The target is a bacterial CoA-binding protein. Its site combines an acidic loop with neighbouring helices that offer both hydrophobic and polar side chains. The binder is an antibody Fv, with its heavy chain (HC) and light chain (LC) each numbered sequentially. All structures and outcomes here are computed predictions, untested by experiment.

Target: MQHNNSAPSIATDDELREVLAAARMIAVIGLSDDVDRPSYGVAQYLQRQGYRIIPVNPEISTVLGEPAYPDLLSVPDAVDIVDIFRRSSAVSGHVDEVIEKGAKLIWMQLGVRDDAAADRARRAGIPVITNRCLAVEHNRLVRWRR

Starting design: VH: QVQLQQSDAELVKPGASVKISCKASGYTDEMGNIHWVKQKPEQGLEWIGYIQLFHGDTKYNEKFKGKATLTADKSSSTAYMQLNSLTSEDSAVYFCKMSEQSYWGQGTTLTVSS VL: DIVMTQSQKFMSTSLGNRVSVTCKASQNIGNRYAWFQQKPGQSPKTLIYSKNTRNSGVPDRFTGSGSGTDFTLTINNVQSEDLAEYFCQQLYNTPSTFGGGTKLEIK

Structure prediction before any mutation:
Amino acid sequence: MQHNNSAPSIATDDELREVLAAARMIAVIGLSDDVDRPSYGVAQYLQRQGYRIIPVNPEISTVLGEPAYPDLLSVPDAVDIVDIFRRSSAVSGHVDEVIEKGAKLIWMQLGVRDDAAADRARRAGIPVITNRCLAVEHNRLVRWRR
Amino acid sequence: QVQLQQSDAELVKPGASVKISCKASGYTDEMGNIHWVKQKPEQGLEWIGYIQLFHGDTKYNEKFKGKATLTADKSSSTAYMQLNSLTSEDSAVYFCKMSEQSYWGQGTTLTVSS
Amino acid sequence: DIVMTQSQKFMSTSLGNRVSVTCKASQNIGNRYAWFQQKPGQSPKTLIYSKNTRNSGVPDRFTGSGSGTDFTLTINNVQSEDLAEYFCQQLYNTPSTFGGGTKLEIK
């Protein structure tokens, strides 16, 4: 069996829209409690759109009314999307945690890219988006009624 | 380099409303917040609130709820602050600013004169 | 609301001296704060922000120190262009709040 043939597809806007519309739980790695950081603005948008945000950041206790967890593996809930706001050098470790925990999609935000880690996740059956803003793509694909 | 260009000074009568603009350019982060700050002579600085340029979420200092209304036009990267029911206490310089490194606009002087 | 207190409204010094401007928060704010410089008729300019980080383009004779409730902006080797008003701001909670300011003069 070929890994590429069995991986879930997000190649089209319709496929990605379906994944985003079905998701409920989004873990945000590197979510800051600083309102001026991109991670805060994206999480705030997603929360307003009805997602449950699960902050993952060892340096905070609470953000956007949600308790924070020090790492992904300590999150007790199943997660649909893992959204990563970390420098690219830290991505590999987070991706390995996602593979262990399981998720339906890994999203690496603007300026976040690790092609080797992304390939590992895809071979494990988890689609990956890199260097894109989840809030911008959600707004383009899903936010509009009809 | 981020630049914030504010609208010109305003001279208005008590009871009127005014809308001050802040156009942002040179930034790359679509999730930027525009903060608004009031400065009266000899009274220092007061934070009014912020608006998120992408999705329009706002946070207000409770003191300014009902006085200030923050809006944004995403397509022009412009934030607006409307001040209602103006009194002489609203006479001040109003600044917009972006990010924690604080790219400040040049300020907009509002004079409310009877 | 978190109150930021700058207990000295005026400070006087001589060129080349070291001065310290202090700011006290009414509760623990960690390192979520900033120092601003403002000259008459100008917009504020950020000197120091979170985790005592010196902003780009600010001379290294400006340093921030402290965490929690007590914060200090230290200006070493005071220059004539340092004659300004200095404000602290907490960035920890909304509403964000400013200290009352400290005007620095040279005798």

Residues marked HC or LC belong to the antibody, and all others to the target. The baseline is the best design so far, initially the starting one.

## Variant 1: CDR-H1, H2 and H3

Q: What does HC p.Glu30Leu/p.Met31Phe/p.Gly56Asp/p.Glu100Lys do?

A: It ranks far worse, so the baseline stays. HC Leu30 only grazes Val136, where glutamate packed. HC Phe31 gains Cys133 and Val136 but loses Pro38. HC Asp56 finds no partner, and HC Lys100 removes a like-charge encounter with Asp34 without forming a salt bridge. HC His35 also stops packing against Asp36. No single mutation can be blamed.

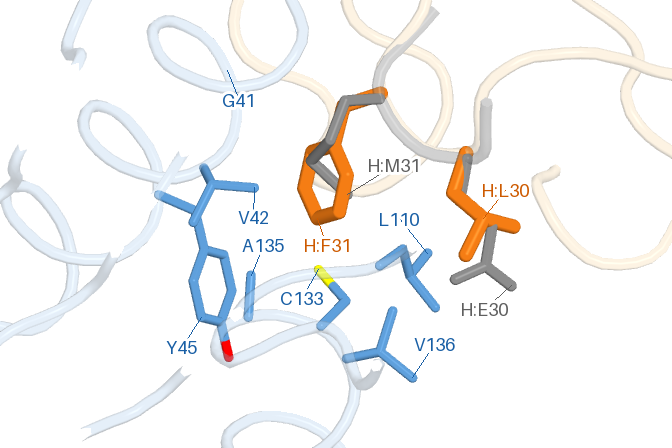
HC p.Met31Phe/p.Glu30Leu near target Val42, Cys133 and Val136, with old side chains gray, new ones orange and target residues blue. Dashes in these pictures mark polar contacts in a single prediction; only those that persist from model to model count as bonds in the text.

## Variant 2: Acidic side chains

Q: How does HC p.Asp57Glu/p.Ser99Asp fare?

A: It is a far poorer predicted binder and is dropped. No reliable binding arrangement emerges. In the baseline, HC Asp57 forms a salt bridge with Arg48, and HC Ser99 brushes Asp36. An aspartate there may be repelled by the acidic loop.

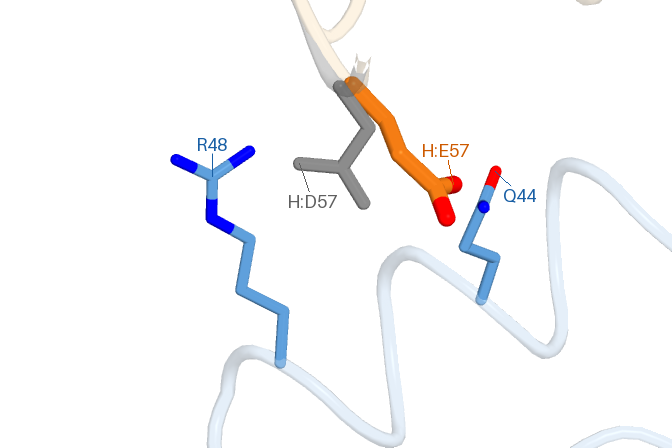
HC p.Asp57Glu laid onto the baseline pose, beside target Gln44 and Arg48.

## Variant 3: The periphery

Q: What follows from HC p.Gln52Leu with LC p.Asn31Thr/p.Lys51Asp?

A: The variant ranks far worse and is discarded, its placement on the target uncertain. HC Gln52 only skimmed Gly41 and Gln44, and neither LC residue made steady contact, so the contacts leave this result unexplained.

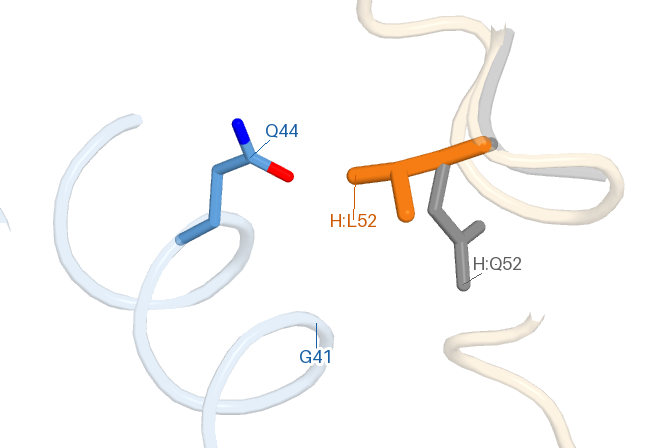
HC p.Gln52Leu laid onto the baseline pose, near target Gly41 and Gln44.

## Variant 4: CDR-H2 and H3

Q: How does HC p.Asp57Thr/p.Ser99Thr/p.Glu100Asp compare?

A: It too ranks far worse, with no dependable pose, and the baseline holds. HC Thr57 cannot keep the salt bridge to Arg48, HC Thr99 adds a branch beside Asp36, and HC Asp100 retains the negative charge that sat near Asp34. Their separate effects are unknown.

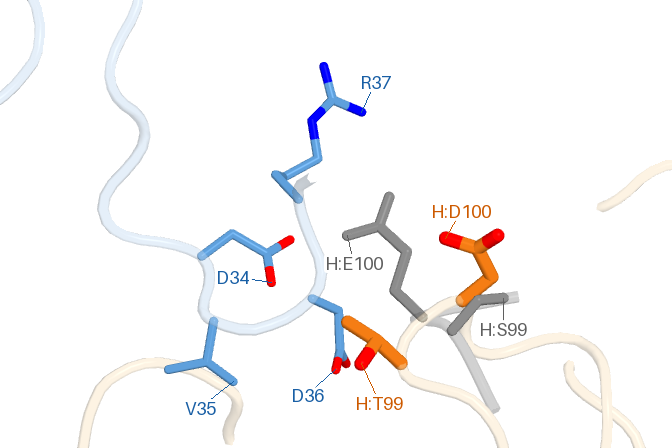
HC p.Glu100Asp/p.Ser99Thr laid onto the baseline pose, near target Asp34, Asp36 and Arg37.

## Variant 5: Four HC contacts

Q: What comes of HC p.Asp29Met/p.His35Asn/p.Tyr50Leu/p.Asp57His?

A: A far poorer predicted binder results, again without a trustworthy pose, and it is set aside. The original residues touched Pro38, Asp36, Val35 and Arg48, respectively. Losing the histidine that hydrogen-bonds to Asp36 is one possible cause.

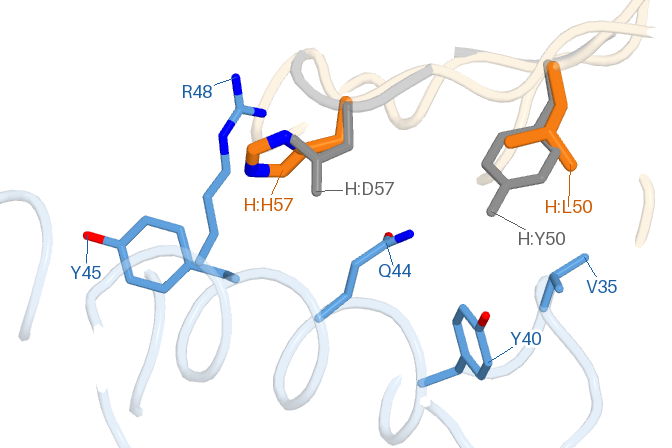
HC p.Asp57His/p.Tyr50Leu laid onto the baseline pose, near target Val35, Gln44 and Arg48.

## Variant 6: Position 30 in both chains

Q: What does HC p.Glu30Pro with LC p.Gly30Arg do?

A: It ranks better and becomes the baseline. HC Glu30 packed against Val136 alone, while the nonpolar proline ring also reaches Leu110 and Cys133. LC Arg30 adds a salt bridge to Asp33 where glycine had no steady contact. Both changes suit their surroundings, and either could account for the gain.

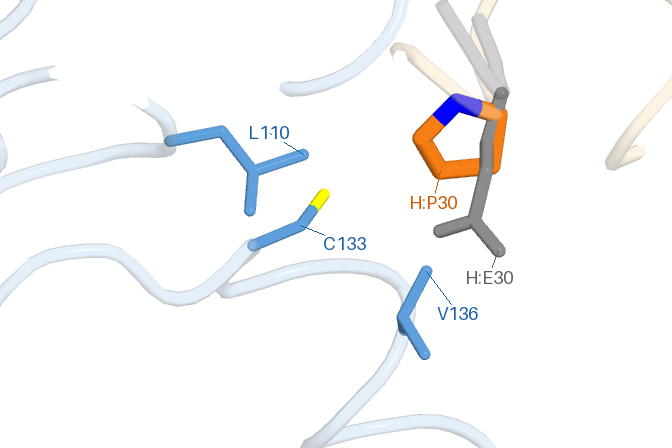
HC p.Glu30Pro beside target Leu110, Cys133 and Val136.

## Variant 7: Aromatic side chains

Q: How does HC p.Phe54Tyr/p.His55Phe/p.Asp57Phe with LC p.Asn31Thr fare?

A: It is a better predicted binder, and all four mutations carry forward. HC Tyr54 keeps only Val136, while HC Phe55 takes over its neighbour's packing against Tyr45, Ala135 and Asn139, giving up histidine's hydrogen bonds. HC Phe57 trades the Arg48 salt bridge for packing along Gln44, Tyr45 and Arg48. LC Thr31 remains out of steady contact. Covering this helical surface with nonpolar groups seems to outweigh the lost polar bonds.

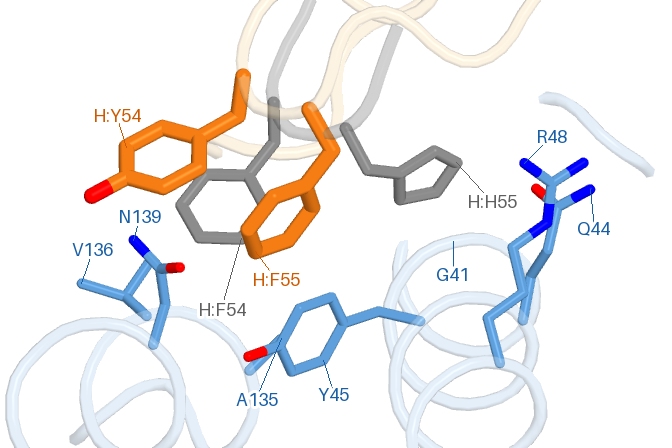
HC p.His55Phe/p.Phe54Tyr near target Tyr45, Ala135, Val136 and Asn139.

## Variant 8: CDR-H1 and H2

Q: What is the effect of HC p.Asp29Ile/p.Asn33Leu/p.Phe57Gln?

A: The baseline stays, as this ranks far worse. HC Ile29 still meets Pro38. HC Leu33 packs against Val35 but cannot make asparagine's hydrogen bonds to the Val35 backbone and Asp36. HC Gln57 hydrogen-bonds to Arg48 but no longer covers Gln44 and Tyr45. Either loss could be costly.

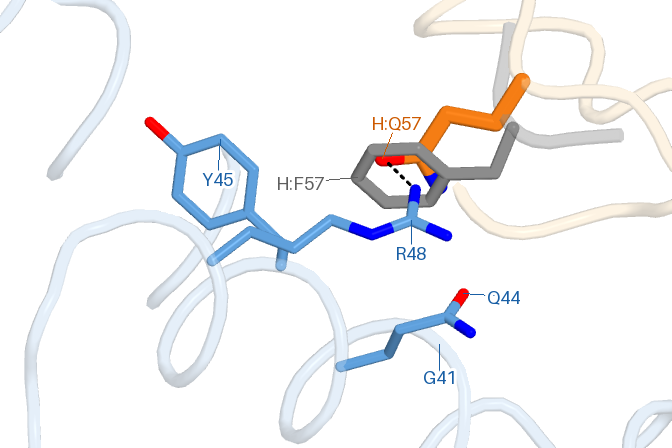
HC p.Phe57Gln beside target Gln44, Tyr45 and Arg48.

## Variant 9: CDR-H2 and L1

Q: Where does HC p.Tyr50Leu/p.Phe57Tyr with LC p.Arg30Lys land?

A: It ranks about level and is not adopted. HC Leu50 keeps the Val35 contact, and HC Tyr57 covers the same residues as phenylalanine. LC Lys30 loses the Asp33 salt bridge. Nearby, HC Ser99 replaces HC His35 in packing against Asp36. These positions appear tolerant, though gains and losses could be cancelling.

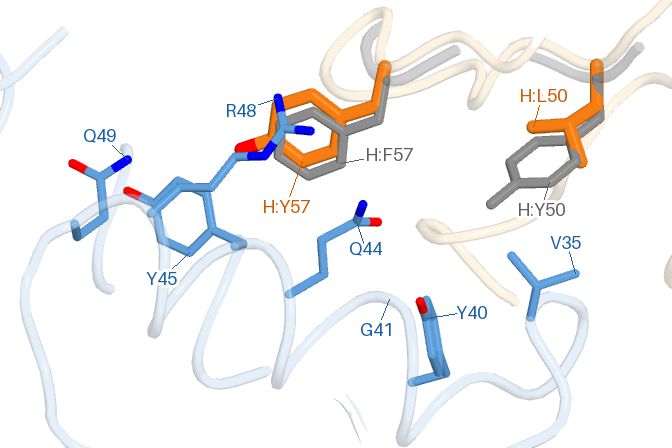
HC p.Phe57Tyr/p.Tyr50Leu near target Val35, Gln44, Tyr45 and Arg48.

## Variant 10: CDR-H1 and L1

Q: What happens with HC p.Asn33Arg and LC p.Arg32Asn?

A: They give a far poorer predicted binder and are not kept. HC Arg33 retains the Val35 backbone bond but reaches Gln44 instead of Asp36. LC Asn32 offers Asp33 a hydrogen bond in place of salt bridges to Asp33 and Asp34. HC Tyr50 also leaves Val35. A weaker hold on the acidic loop is a likely explanation.

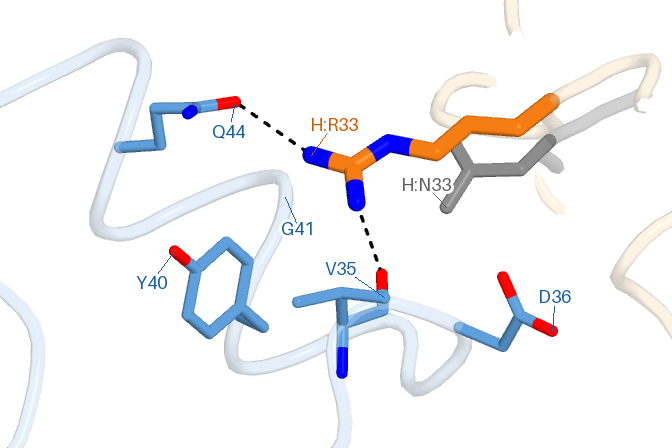
HC p.Asn33Arg near target Val35, Asp36 and Gln44.

## Variant 11: Two CDR-H2 positions

Q: How does HC p.Tyr54Arg/p.Phe57Ile compare?

A: Its rank is essentially unchanged, and the baseline stands. HC Arg54 still packs against Val136, and HC Ile57 against Gln44, Tyr45 and Arg48, while HC Tyr50 gains a hydrogen bond to Gln44. Nonpolar bulk, with or without a ring, seems sufficient at HC 57.

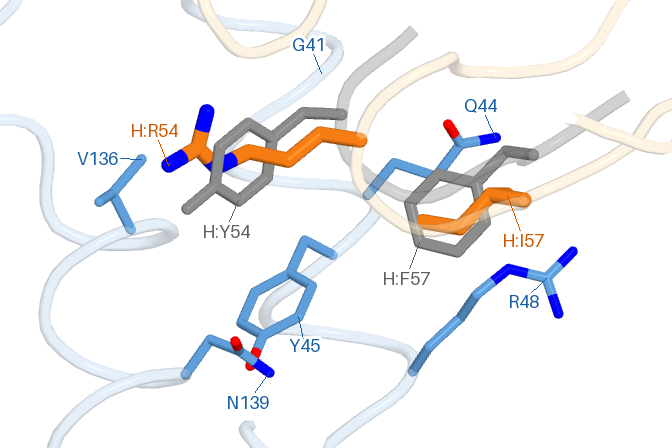
HC p.Phe57Ile/p.Tyr54Arg near target Gln44, Tyr45, Arg48 and Val136.

## Variant 12: CDR-H3 and L3

Q: What does HC p.Ser102His with LC p.Thr94Leu/p.Ser96Arg do?

A: It ranks better and takes over as the baseline. None of the original residues made steady contact, nor does HC His102. LC Leu94 now packs against Val35, and LC Arg96 forms salt bridges with Asp34 and Asp36. HC Glu100 loses both its like-charge encounter with Asp34 and a salt bridge to Arg37. The LC pair plausibly helps by matching the loop's exposed valine and flanking acids.

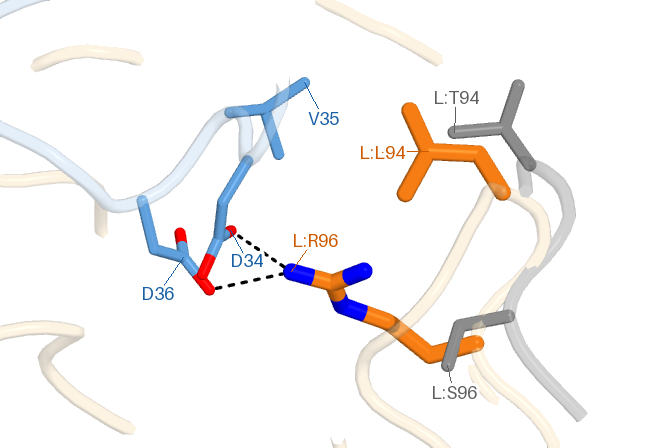
LC p.Ser96Arg/p.Thr94Leu beside target Asp34, Val35 and Asp36.

## Variant 13: HC positions 29 and 55

Q: What follows from HC p.Asp29Thr/p.Phe55Arg?

A: This is a far poorer predicted binder, so the baseline remains. HC Thr29 loses Pro38. HC Arg55 keeps Tyr45 and hydrogen-bonds to Asn139, but loses Ala135. HC Phe57 also leaves Tyr45, and LC Arg30 loses a hydrogen bond to the Glu59 backbone. New polar contacts apparently fail to repay these losses.

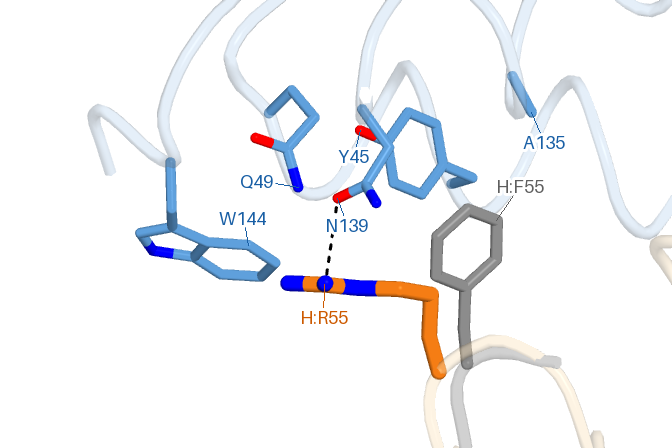
HC p.Phe55Arg near target Tyr45, Ala135 and Asn139.

## Variant 14: Four CDRs

Q: How does HC p.Phe55Leu/p.Ser99Asn with LC p.Arg32Tyr/p.Arg96His fare?

A: It ranks far worse and is left behind. HC Leu55 reaches only Tyr45. HC Asn99 and LC Tyr32 hydrogen-bond to Asp36 and Asp33, respectively, but both arginines' salt bridges vanish, and LC His96 scarcely reaches the loop. LC Leu94 also loses Val35. Lost charge pairing and reduced packing may both contribute.

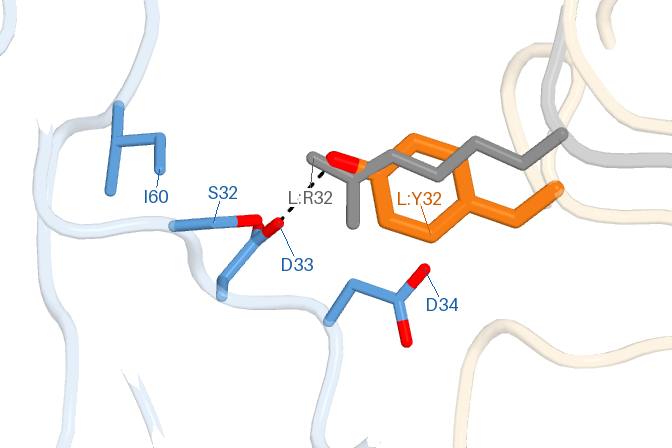
LC p.Arg32Tyr near target Asp33 and Asp34.

## What the target wants

The best design is variant 12, which also carries the mutations of variants 6 and 7. It ranks far better than the start, with a confidently predicted interface.

Final design: VH: QVQLQQSDAELVKPGASVKISCKASGYTDPMGNIHWVKQKPEQGLEWIGYIQLYFGFTKYNEKFKGKATLTADKSSSTAYMQLNSLTSEDSAVYFCKMSEQHYWGQGTTLTVSS VL: DIVMTQSQKFMSTSLGNRVSVTCKASQNIRTRYAWFQQKPGQSPKTLIYSKNTRNSGVPDRFTGSGSGTDFTLTINNVQSEDLAEYFCQQLYNLPRTFGGGTKLEIK

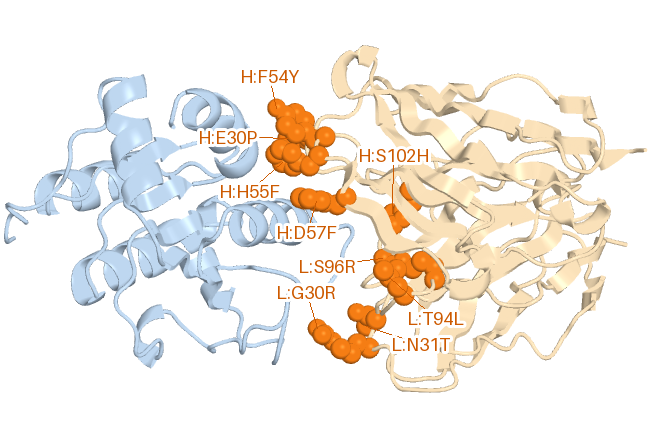
The final complex, with the target pale blue, the antibody pale orange and side chains that differ from the start as orange spheres.

Because mutations came in groups, preferences at single positions are inferences. At the acidic loop, the predictions favor arginines at LC 32 and 96 for Asp33, Asp34 and Asp36, hydrogen bonds from HC Asn33 and HC His35, and nonpolar cover for Val35 from HC 50 and LC 94.

On the helical side, they favor HC Pro30 against Leu110, Cys133 and Val136, HC Met31 against Gly41, Val42 and Ala135, and HC Phe55 spanning Tyr45, Ala135 and Asn139. HC 57 suits a bulky hydrophobic side chain, while HC 54 and LC 30 appear more forgiving.

They argue against adding acid beside the aspartates, replacing HC Asn33, removing the arginines at LC 32 and 96, or trading broad packing at HC 55 and 57 for isolated hydrogen bonds.